# Substitutions in a minibinder directed at CarD

The target was the RNA polymerase-binding transcription factor CarD from Clostridiaceae.

Target sequence: MFSIGDKVVYPMQGIGVIERIEDKIFSGKNREYIIVKILSNNLEIMIPSDKILNSNLRKICDNSTLEDILFNISSKNNELHSTSAKERYQTNMTKVKSGLLKDSAEVVYDLILMNKEKSLNSSEKQLFNTARKFLVEEVSLIKNISETEAINFLDLNLN

Starting binder sequence: AYASGKQDGRDFLLEIDLDEPRIIIYLKVGNKLTEARRRELPPENRDEIQAAHFEAMRNLAEGKLKPEFQ

Predicted complex (target, then binder):
């Protein structure tokens, strides 16, 4: 259940806040909308309340969930070496688009490992920066720390 | 869903439906919506449909829309 004031994540846009819930008329249809204000830009996202479960909108995770995600990633034996670079990139792109914290963290970790073996190309660097930005934003809010501190925290846990 | 943004003092609405093989951007004046841009997409490529929606949202957020009347 979403409430006004909830901090949420919308796929590919990052962190938002549920600013209001109101009826709106678009194309002659009156529906209840959840209005999300994206913090990093000027967008408002208006989601019909009856489609909220299928919208990929989620509340920010709690700290225990974040710590579980990071622990599981650092302890996994990753076999992505058996897939082509093209497939690996497409898989990581799909993960970033999902908006899930686990998926963004996995992409950041995978690209860190790839970069240790061979410098990332421009597309991979852009994907890394996008995934890292979303991850840093959410960690900063989960732990109530600056983005600089969140970057340092992630460097310790994913390197 | 809809994404709302401003560009050059005008209000724009992007219709977001990641299953629909089209992108529609409206100019909003009061309660009236006028279609400003429409792009049809191949219905069989869902990744391309999704990517096009995210690109349109990014352009709206950055003030880079060029709405065209049809």
């Amino acid at each position: 259940m979403f409430s006004i004031g909830d901090k949420v994540v919308y796929p590919m846009q990052g962190i938002g806040v549920i600013e209001r819930i109101e009826d709106k008329i678009f194309s002659g249809k009156n529906r209840e909308y959840i209005i999300v204000k994206i913090l990093s830009n000027n967008l408002e996202i208006m989601i019909p309340s009856d489609k909220i479960l299928n919208s990929n909108l989620r509340k920010i995770c709690d700290n225990s969930t974040l710590e579980d995600i990071l622990f599981n990633i650092s302890s996994k034996n990753n076999e992505l070496h058996s897939t082509s670079a093209k497939e690996r990139y497409q898989t990581n792109m799909t993960k970033v688009k999902s908006g899930l914290l686990k998926d963004s963290a996995e992409v950041v970790y995978d690209l860190i490992l790839m970069n240790k073996e061979k410098s990332l190309n421009s597309s991979e660097k852009q994907l890394f920066n996008t995934a890292r930005k979303f991850l840093v934003e959410e960690v900063s809010l989960i732990k109530n720390i600056s983005e600089t501190e969140a970057i340092n925290f992630l460097d310790l846990n994913l390197n | 869903a809809y994404a709302s943004g401003k560009q050059d003092g005008r209000d724009f609405l992007l219709e977001i439906d990641l299953d629909e093989p089209r992108i529609i951007i409206y100019l909003k004046v009061g309660n009236k919506l006028t279609e400003a841009r429409r792009r049809e997409l191949p219905p069989e490529n869902r990744d391309e449909i999704q990517a096009a929606h995210f690109e349109a949202m990014r352009n709206l957020a950055e003030g880079k829309l060029k709405p065209e009347f049809q």

All structures and changes in binding described here were computed, not measured.

## The helix and the first strand

The first variant, Gln50→Met, altered a binder helix residue that only grazed target Lys97. Carrying this substitution, the binder was predicted to bind like its parent, the best design so far. Met50 made no lasting target contact, suggesting that a hydrophobic side chain had little to bury against here. The starting design remained the parent.

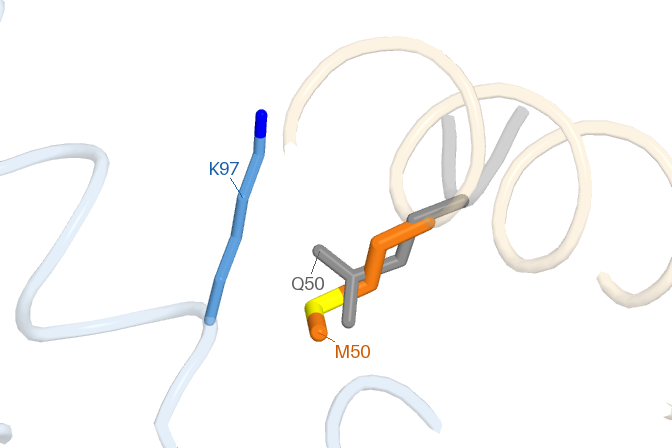
Gln50→Met and target Lys97, with the old side chain in gray, the new one in orange and the target residue in blue. The close-ups each come from a single predicted structure, whose polar contacts are dashed; the text follows the consensus of the predictions, so the two can differ.

Tyr2→Gly removed a first-strand ring that lay against target Phe26, Tyr33 and Met46, at a position whose backbone hydrogen-bonded to that of Met46. With glycine present, the binder's predicted hold loosened greatly, and the variant was dropped. The backbone bond survived, but the pose shifted: binder Ala1 left target Ile47, and binder Asp19 formed a salt bridge with target Lys51. Backbone pairing apparently could not make up for the missing ring.

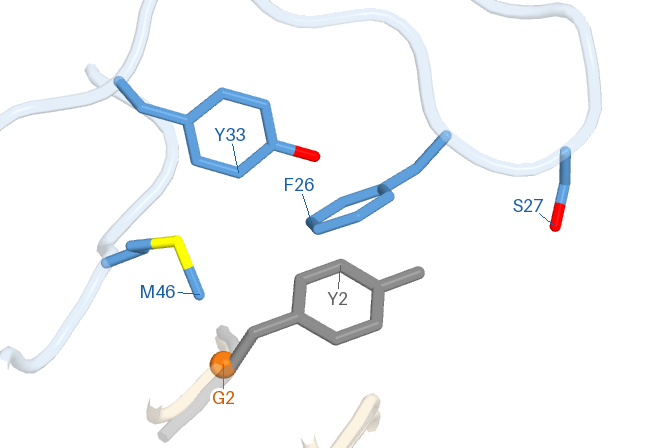
Tyr2→Gly with target Phe26, Ser27, Tyr33 and Met46.

Ala1→Met/Ala36→Leu enlarged two binder alanines, the first resting on target Ile47 and the second, in the fourth strand, lacking a stable contact. When the pair was introduced, predicted binding improved, and this variant became the parent. Met1 lay against target Tyr10, binder Met57 gained packing with target Ile45, and binder Asp19 paired with target Lys51. Leu36 still had no steady partner, so methionine's longer hydrophobic reach was the likelier cause, although neither substitution was tested alone.

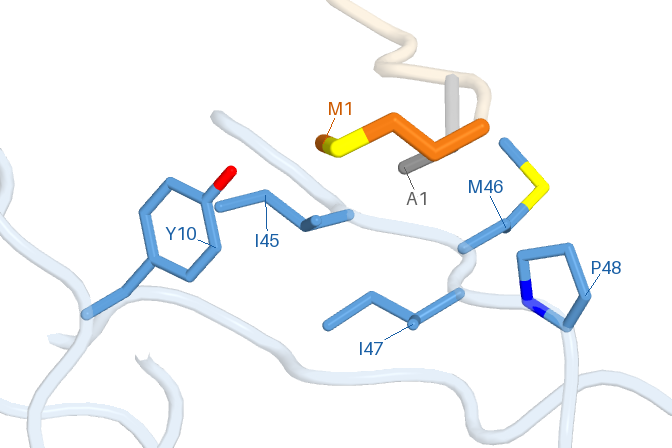
Ala1→Met with target Tyr10, Ile45, Met46, Ile47 and Pro48.

Tyr2→Phe/Ala3→Phe took the hydroxyl from the ring contacting target Phe26, Tyr33 and Met46, and enlarged an alanine that skimmed target Glu44, Ile45 and Met46. Once both were introduced, the modelled interaction weakened, and the parent was kept. Phe2 preserved the tyrosine's contacts and Phe3 reached target Tyr10 and Ile45, but binder Met57 lost target Ile45 and binder Ala61 lost target Asn41. The added ring may have crowded the helix, though the missing hydroxyl could also have mattered.

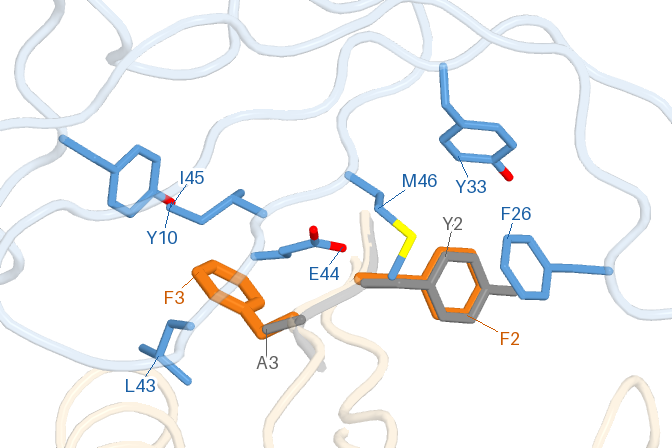
Tyr2→Phe/Ala3→Phe with target residues including Tyr10, Phe26, Tyr33, Ile45 and Met46.

## The helix end and a flanking loop

Leu60→Asp/Ala61→Ile changed two binder helix residues that sat against target Leu43, with Ala61 also meeting target Asn41. Carrying both, the binder was predicted to bind far worse than the parent, which was retained. No reliable pose emerged. A charge beside the target's leucine, or a branched side chain in the space of an alanine, could each have disrupted the fit.

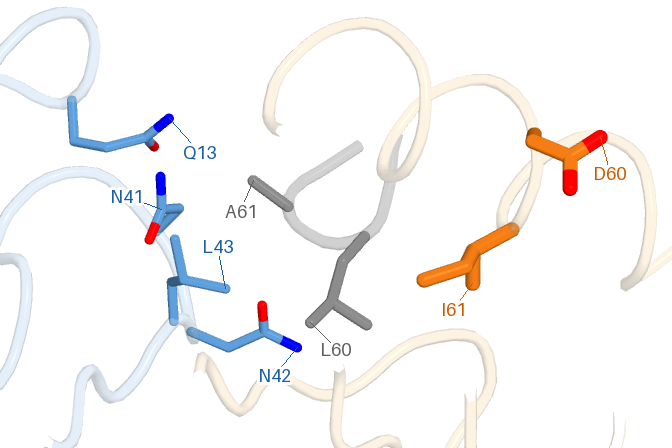
Leu60→Asp/Ala61→Ile laid onto the parent's pose, with target Gln13, Asn41, Asn42 and Leu43.

Asp19→Gln/Leu60→Asn neutralized the binder loop residue paired with target Lys51 and put an amide in place of the leucine on target Leu43. With these present, the computed hold loosened sharply, and neither was kept. The binder could not be placed with confidence. Loss of hydrophobic cover at position 60 would fit this variant and the previous one, but the salt bridge was removed at the same time.

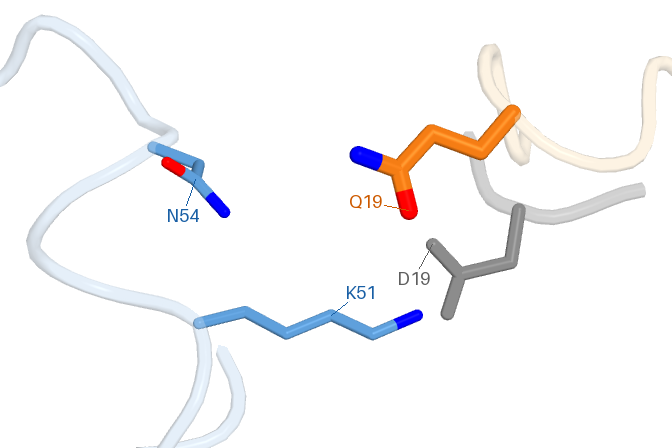
Asp19→Gln with target Lys51 and Asn54.

## The strand edge and the aromatic patch

Met1→Val/Ser4→Asn shortened the binder residue on target Tyr10 and replaced a serine whose backbone paired with that of target Glu44. When both were introduced, predicted binding held about steady, leaving the parent unchanged. Val1 only brushed target Tyr10 and residues 45 to 48, while Asn4 kept the backbone bond and added a hydrogen bond to Glu44. Binder His53 settled on target Tyr10 as binder Met57 left target Gln13, so gains and losses may have cancelled.

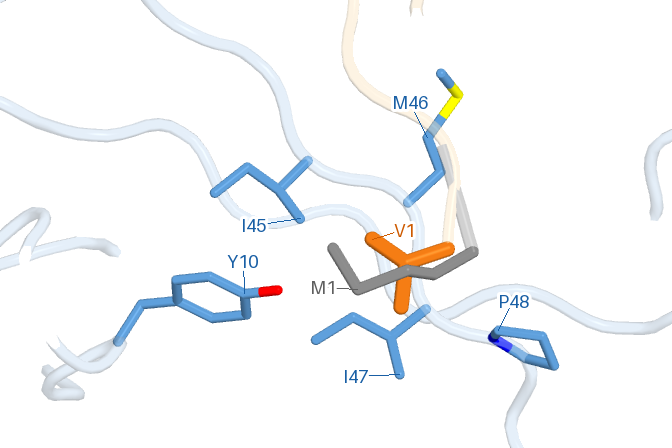
Met1→Val with target Tyr10, Ile45, Met46, Ile47 and Pro48.

Leu13→Gly/Gln50→Ile removed a second-strand side chain touching target Phe26 and replaced a helix residue with no steady contact in this parent. Once the two were introduced, the predicted interaction weakened greatly, and both were discarded. There was no dependable pose to inspect. Glycine plausibly cost both the packing and some strand stability, although a contribution from Ile50 could not be excluded.

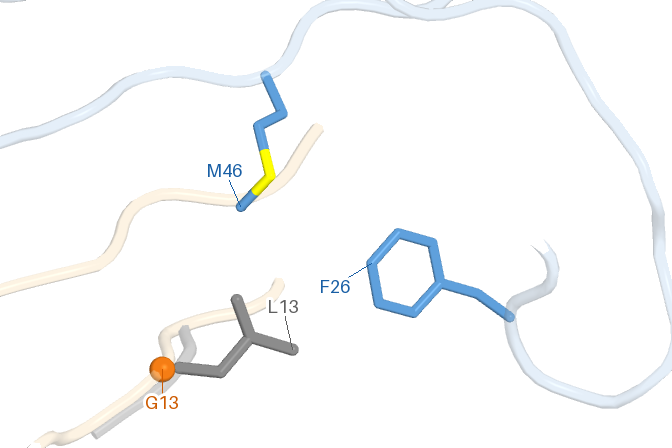
Leu13→Gly with target Phe26 and Met46.

Tyr2→Glu/Ala61→Val exchanged the ring on target Phe26, Tyr33 and Met46 for an acid, and enlarged the alanine beside target Asn41 and Leu43. Carrying this pair, the binder was expected to bind far worse than the parent, and it was set aside. Its position on the target was uncertain. A carboxylate probably suited the aromatic and sulfur-containing patch poorly, and valine may have added strain at the helix.

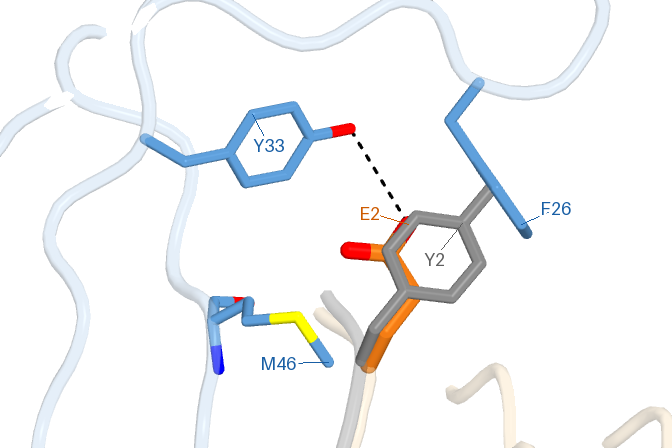
Tyr2→Glu with target Phe26, Tyr33 and Met46.

Ala3→Ser/Leu13→Asp made two binder strand positions polar, one lightly touching target Glu44, Ile45 and Met46 and the other resting on target Phe26. With both present, the modelled grip became much looser, and the parent stood. No trustworthy complex was obtained. The cost of stripping water from polar groups against nonpolar surfaces offered a likely explanation at either site.

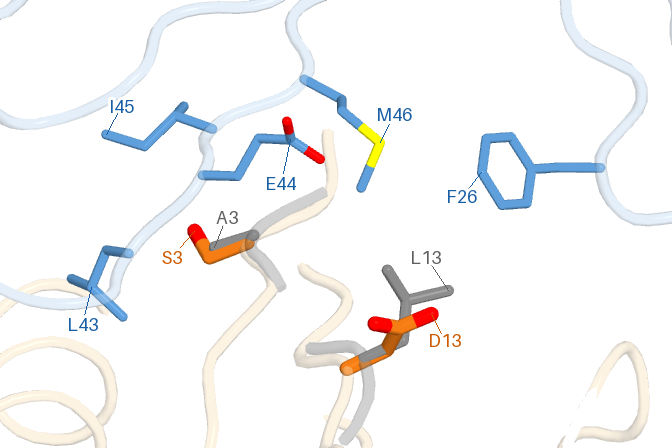
Ala3→Ser/Leu13→Asp with target Phe26, Leu43, Glu44, Ile45 and Met46.

Met1→Tyr/Ala3→His placed rings at the binder position contacting target Tyr10 and the one skimming target residues 44 to 46. When these were introduced, predicted binding declined steeply, and neither was carried forward. The binding mode was unresolved. Two bulky rings with polar groups may have been hard to accommodate on the same face of the strand.

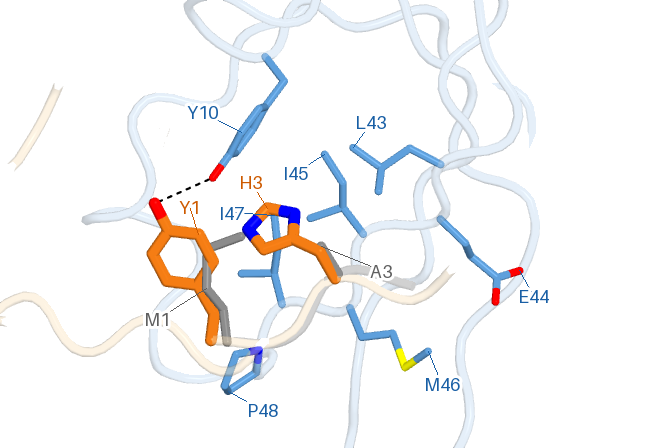
Met1→Tyr/Ala3→His with target residues including Tyr10, Leu43, Ile45 and Ile47.

## The helix face and the paired strand

Phe54→Tyr/Leu60→Ile modified the binder helix where Phe54 met target Pro11, Met12 and Lys97 and Leu60 met target Leu43. Once both were introduced, the computed interaction weakened, so the parent was retained. Tyr54 kept only Met12, and Ile60 scarcely reached Leu43. Both substitutions were conservative, yet each site lost packing, which suggested that shape mattered here as well as hydrophobicity.

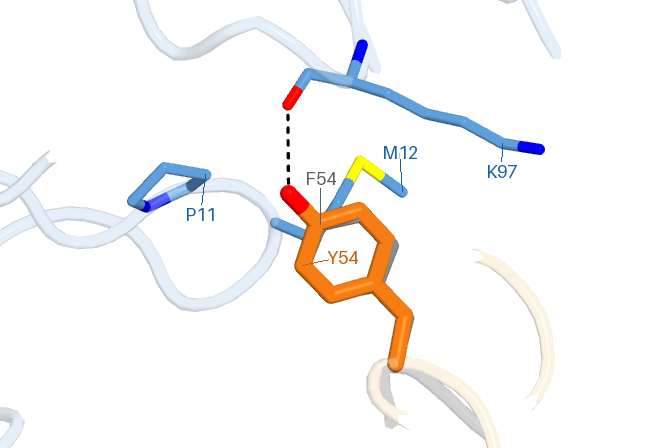
Phe54→Tyr with target Pro11, Met12 and Lys97.

Tyr2→Phe/Ala61→Val combined two earlier substitutions, at the ring on target Phe26, Tyr33 and Met46 and the alanine on target Asn41 and Leu43. Carrying them, the binder was predicted to bind far worse than the parent and was not kept. Both new residues preserved those contacts, while binder Met57 lost target Tyr10. The contacts did not explain so large a decline; the missing hydroxyl or valine's poor fit to a helix may have contributed.

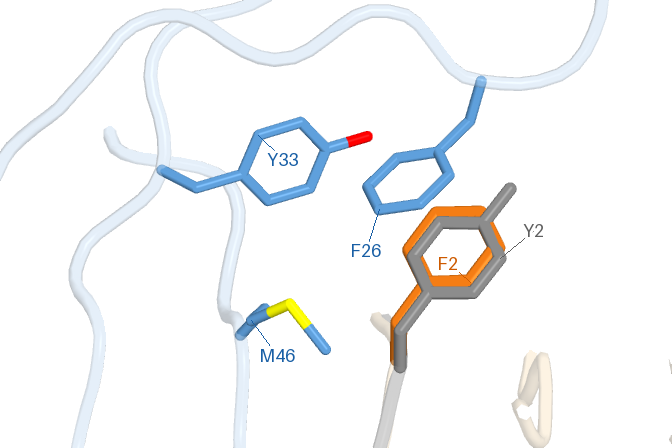
Tyr2→Phe with target Phe26, Tyr33 and Met46.

Tyr2→Asp changed only the binder residue lying across target Phe26, Tyr33 and Met46. With aspartate present, the predicted hold loosened drastically, and the variant was rejected. No convincing pose was found. Together with the glycine variant, this implied that the patch needed a large side chain to cover it, a role that a short acid could not fill.

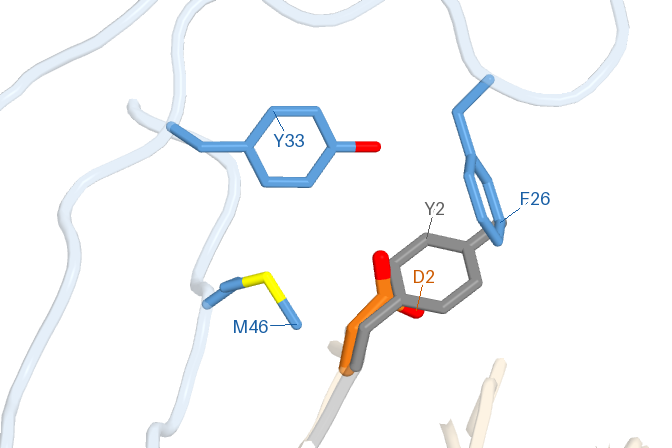
Tyr2→Asp with target Phe26, Tyr33 and Met46.

Ala3→Val modestly enlarged the binder residue that made glancing contact with target Glu44, Ile45 and Met46. When it was introduced, predicted binding improved, and the variant became the parent. Val3 nestled against target Leu43 and Ile45, and binder Met1 also gained packing with Ile45. Valine favors strands and probably filled a small hydrophobic gap, without the bulk or polarity of the phenylalanine, histidine and serine tried here in paired substitutions.

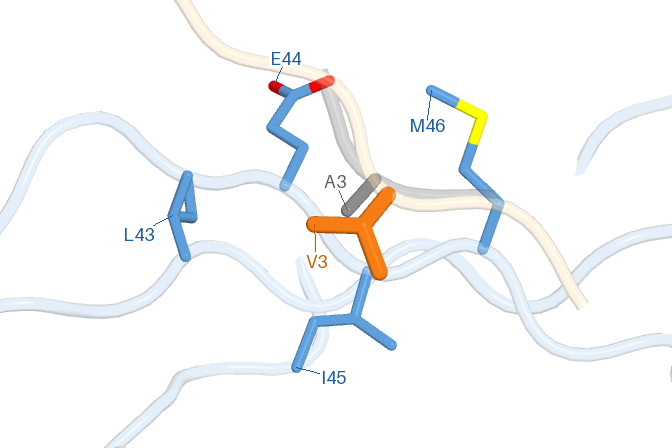
Ala3→Val with target Leu43, Glu44, Ile45 and Met46.

Ala51→Asn/Leu60→Arg altered a binder helix residue without a stable contact and the leucine covering target Leu43. Once these were introduced, the modelled interaction weakened greatly, and both were dropped. Asn51 just grazed target Met12, Arg60 found no steady partner, and binder Ala61 lost target Asn41. As with aspartate and asparagine, a polar residue at position 60 was the probable liability, though it was never tested alone.

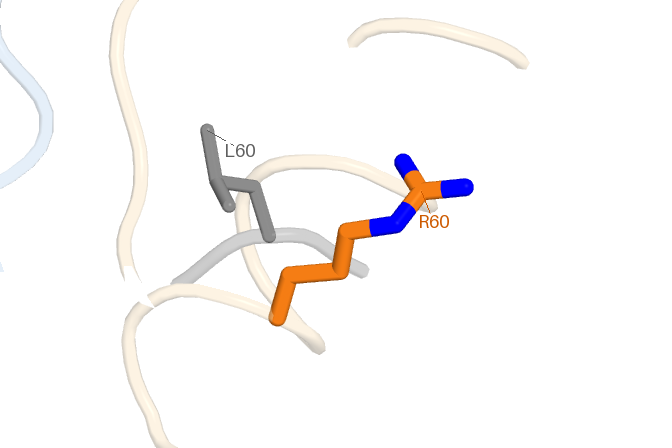
Leu60→Arg, with the parent laid onto the variant's pose and no target residue near enough to be drawn.

## The surfaces around target Phe26 and Tyr10

Leu33→Glu/Arg58→Ser replaced a fourth-strand binder residue on target Phe26 and a helix residue that lightly touched target Gln13. Carrying both, the binder was predicted to bind much like the parent, which stayed in place. Glu33 only skimmed Phe26, and Ser58 brushed target Met12 and Gln13. Both positions seemed peripheral enough to tolerate quite different side chains.

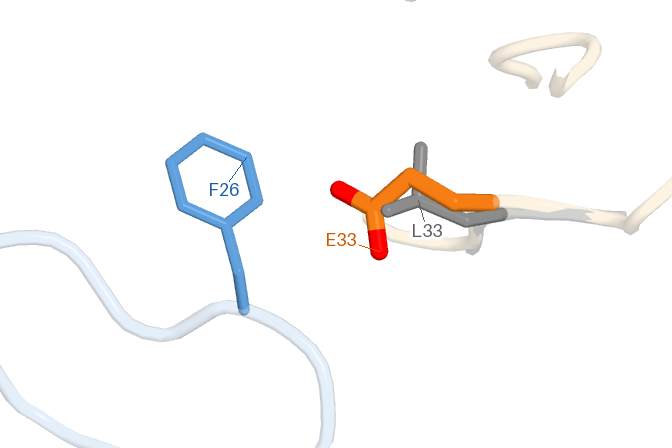
Leu33→Glu with target Phe26.

Met1→Phe/Lys6→Asn changed the binder residue packed against target Tyr10, Ile45 and Ile47, along with one making a backbone hydrogen bond to target Asn42. With the pair present, the predicted hold tightened, and this variant became the parent. Both new residues kept those contacts. Binder His53 gained a hydrogen bond to target Tyr10, while binder Asp19 lost its salt bridge and binder Leu33 eased away from target Phe26. A rigid ring may have fitted the hydrophobic surface better than flexible methionine, but its effect was not separated from that of Asn6.

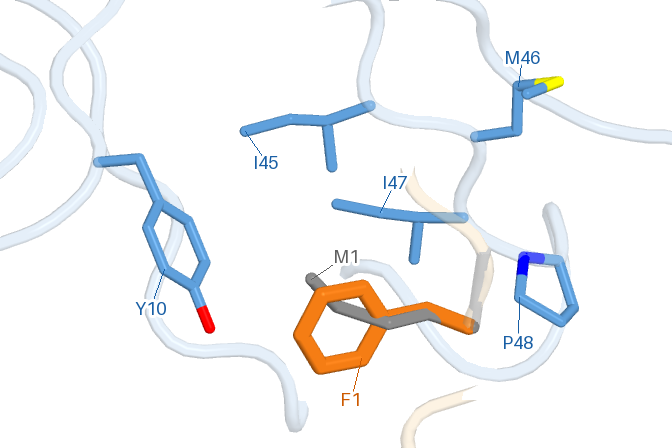
Met1→Phe with target Tyr10, Ile45, Met46, Ile47 and Pro48.

Leu33→Tyr/Phe54→Ile replaced a binder leucine now barely reaching target Phe26 and the helix ring on target Pro11, Met12 and Lys97. When both were introduced, predicted binding declined sharply, and the parent was kept. Tyr33 made no lasting contact, and Ile54 retained only Met12. Binder Phe1 lost target Ile47 and binder His53 lost its hydrogen bond to target Tyr10, although the salt bridge from binder Asp19 returned. Removal of the ring at position 54 was the likelier cause, given the earlier tolerance at position 33.

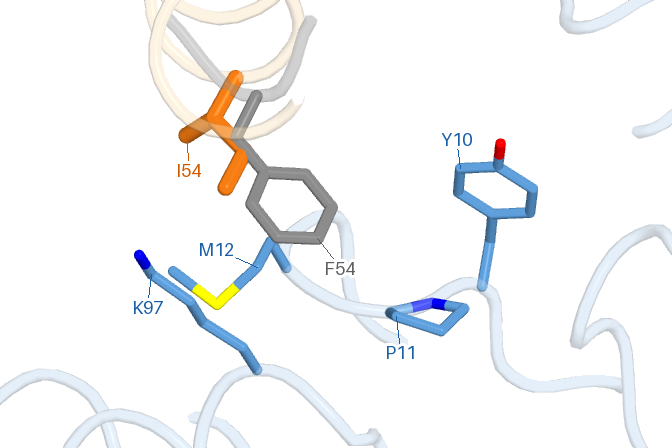
Phe54→Ile with target Tyr10, Pro11, Met12 and Lys97.

## The whole interface

The best design carried Ala1→Phe/Ala3→Val/Lys6→Asn/Ala36→Leu. It was predicted to bind far better than the starting binder, with a confidently modelled interface.

Final binder sequence: FYVSGNQDGRDFLLEIDLDEPRIIIYLKVGNKLTELRRRELPPENRDEIQAAHFEAMRNLAEGKLKPEFQ

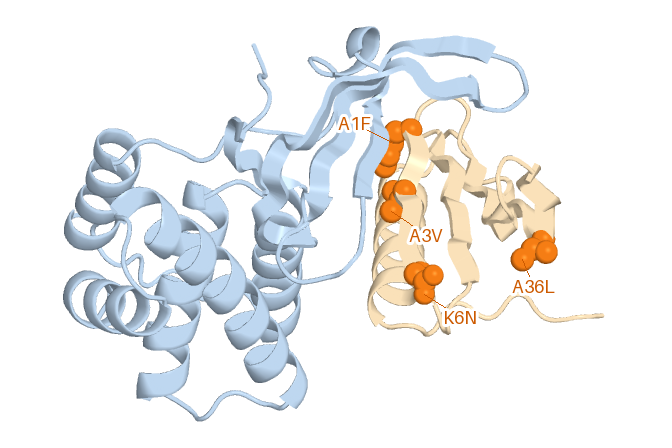
The final complex, with the target in pale blue, the binder in pale orange and side chains that differ from the start as orange spheres.

The predictions favored a binder whose first strand paired with the backbone of target Glu44 and Met46 and covered the nonpolar surfaces on both sides. On one side, they preferred binder Tyr2 across target Phe26, Tyr33 and Met46, supported by binder Leu13. On the other, they preferred a large hydrophobic residue at binder position 1, with phenylalanine on target Tyr10, Ile45 and Ile47 in the best design, and a compact valine at position 3 beside target Leu43.

Along the binder helix, the favored arrangement kept Phe54 against target Pro11, Met12 and Lys97, binder His53 and Met57 around target Tyr10, and binder Leu60 and a small Ala61 over target Leu43. Binder positions 33, 50 and 58 appeared more permissive, and the salt bridge to target Lys51 seemed dispensable.

The predictions most directly disfavored glycine or aspartate at binder position 2. Paired substitutions also argued, less conclusively, against phenylalanine or glutamate there, tyrosine at position 1, rings at 3, glycine or an acid at 13, polar or charged residues at 60, branching at 61, and even conservative replacements of Phe54 or Leu60.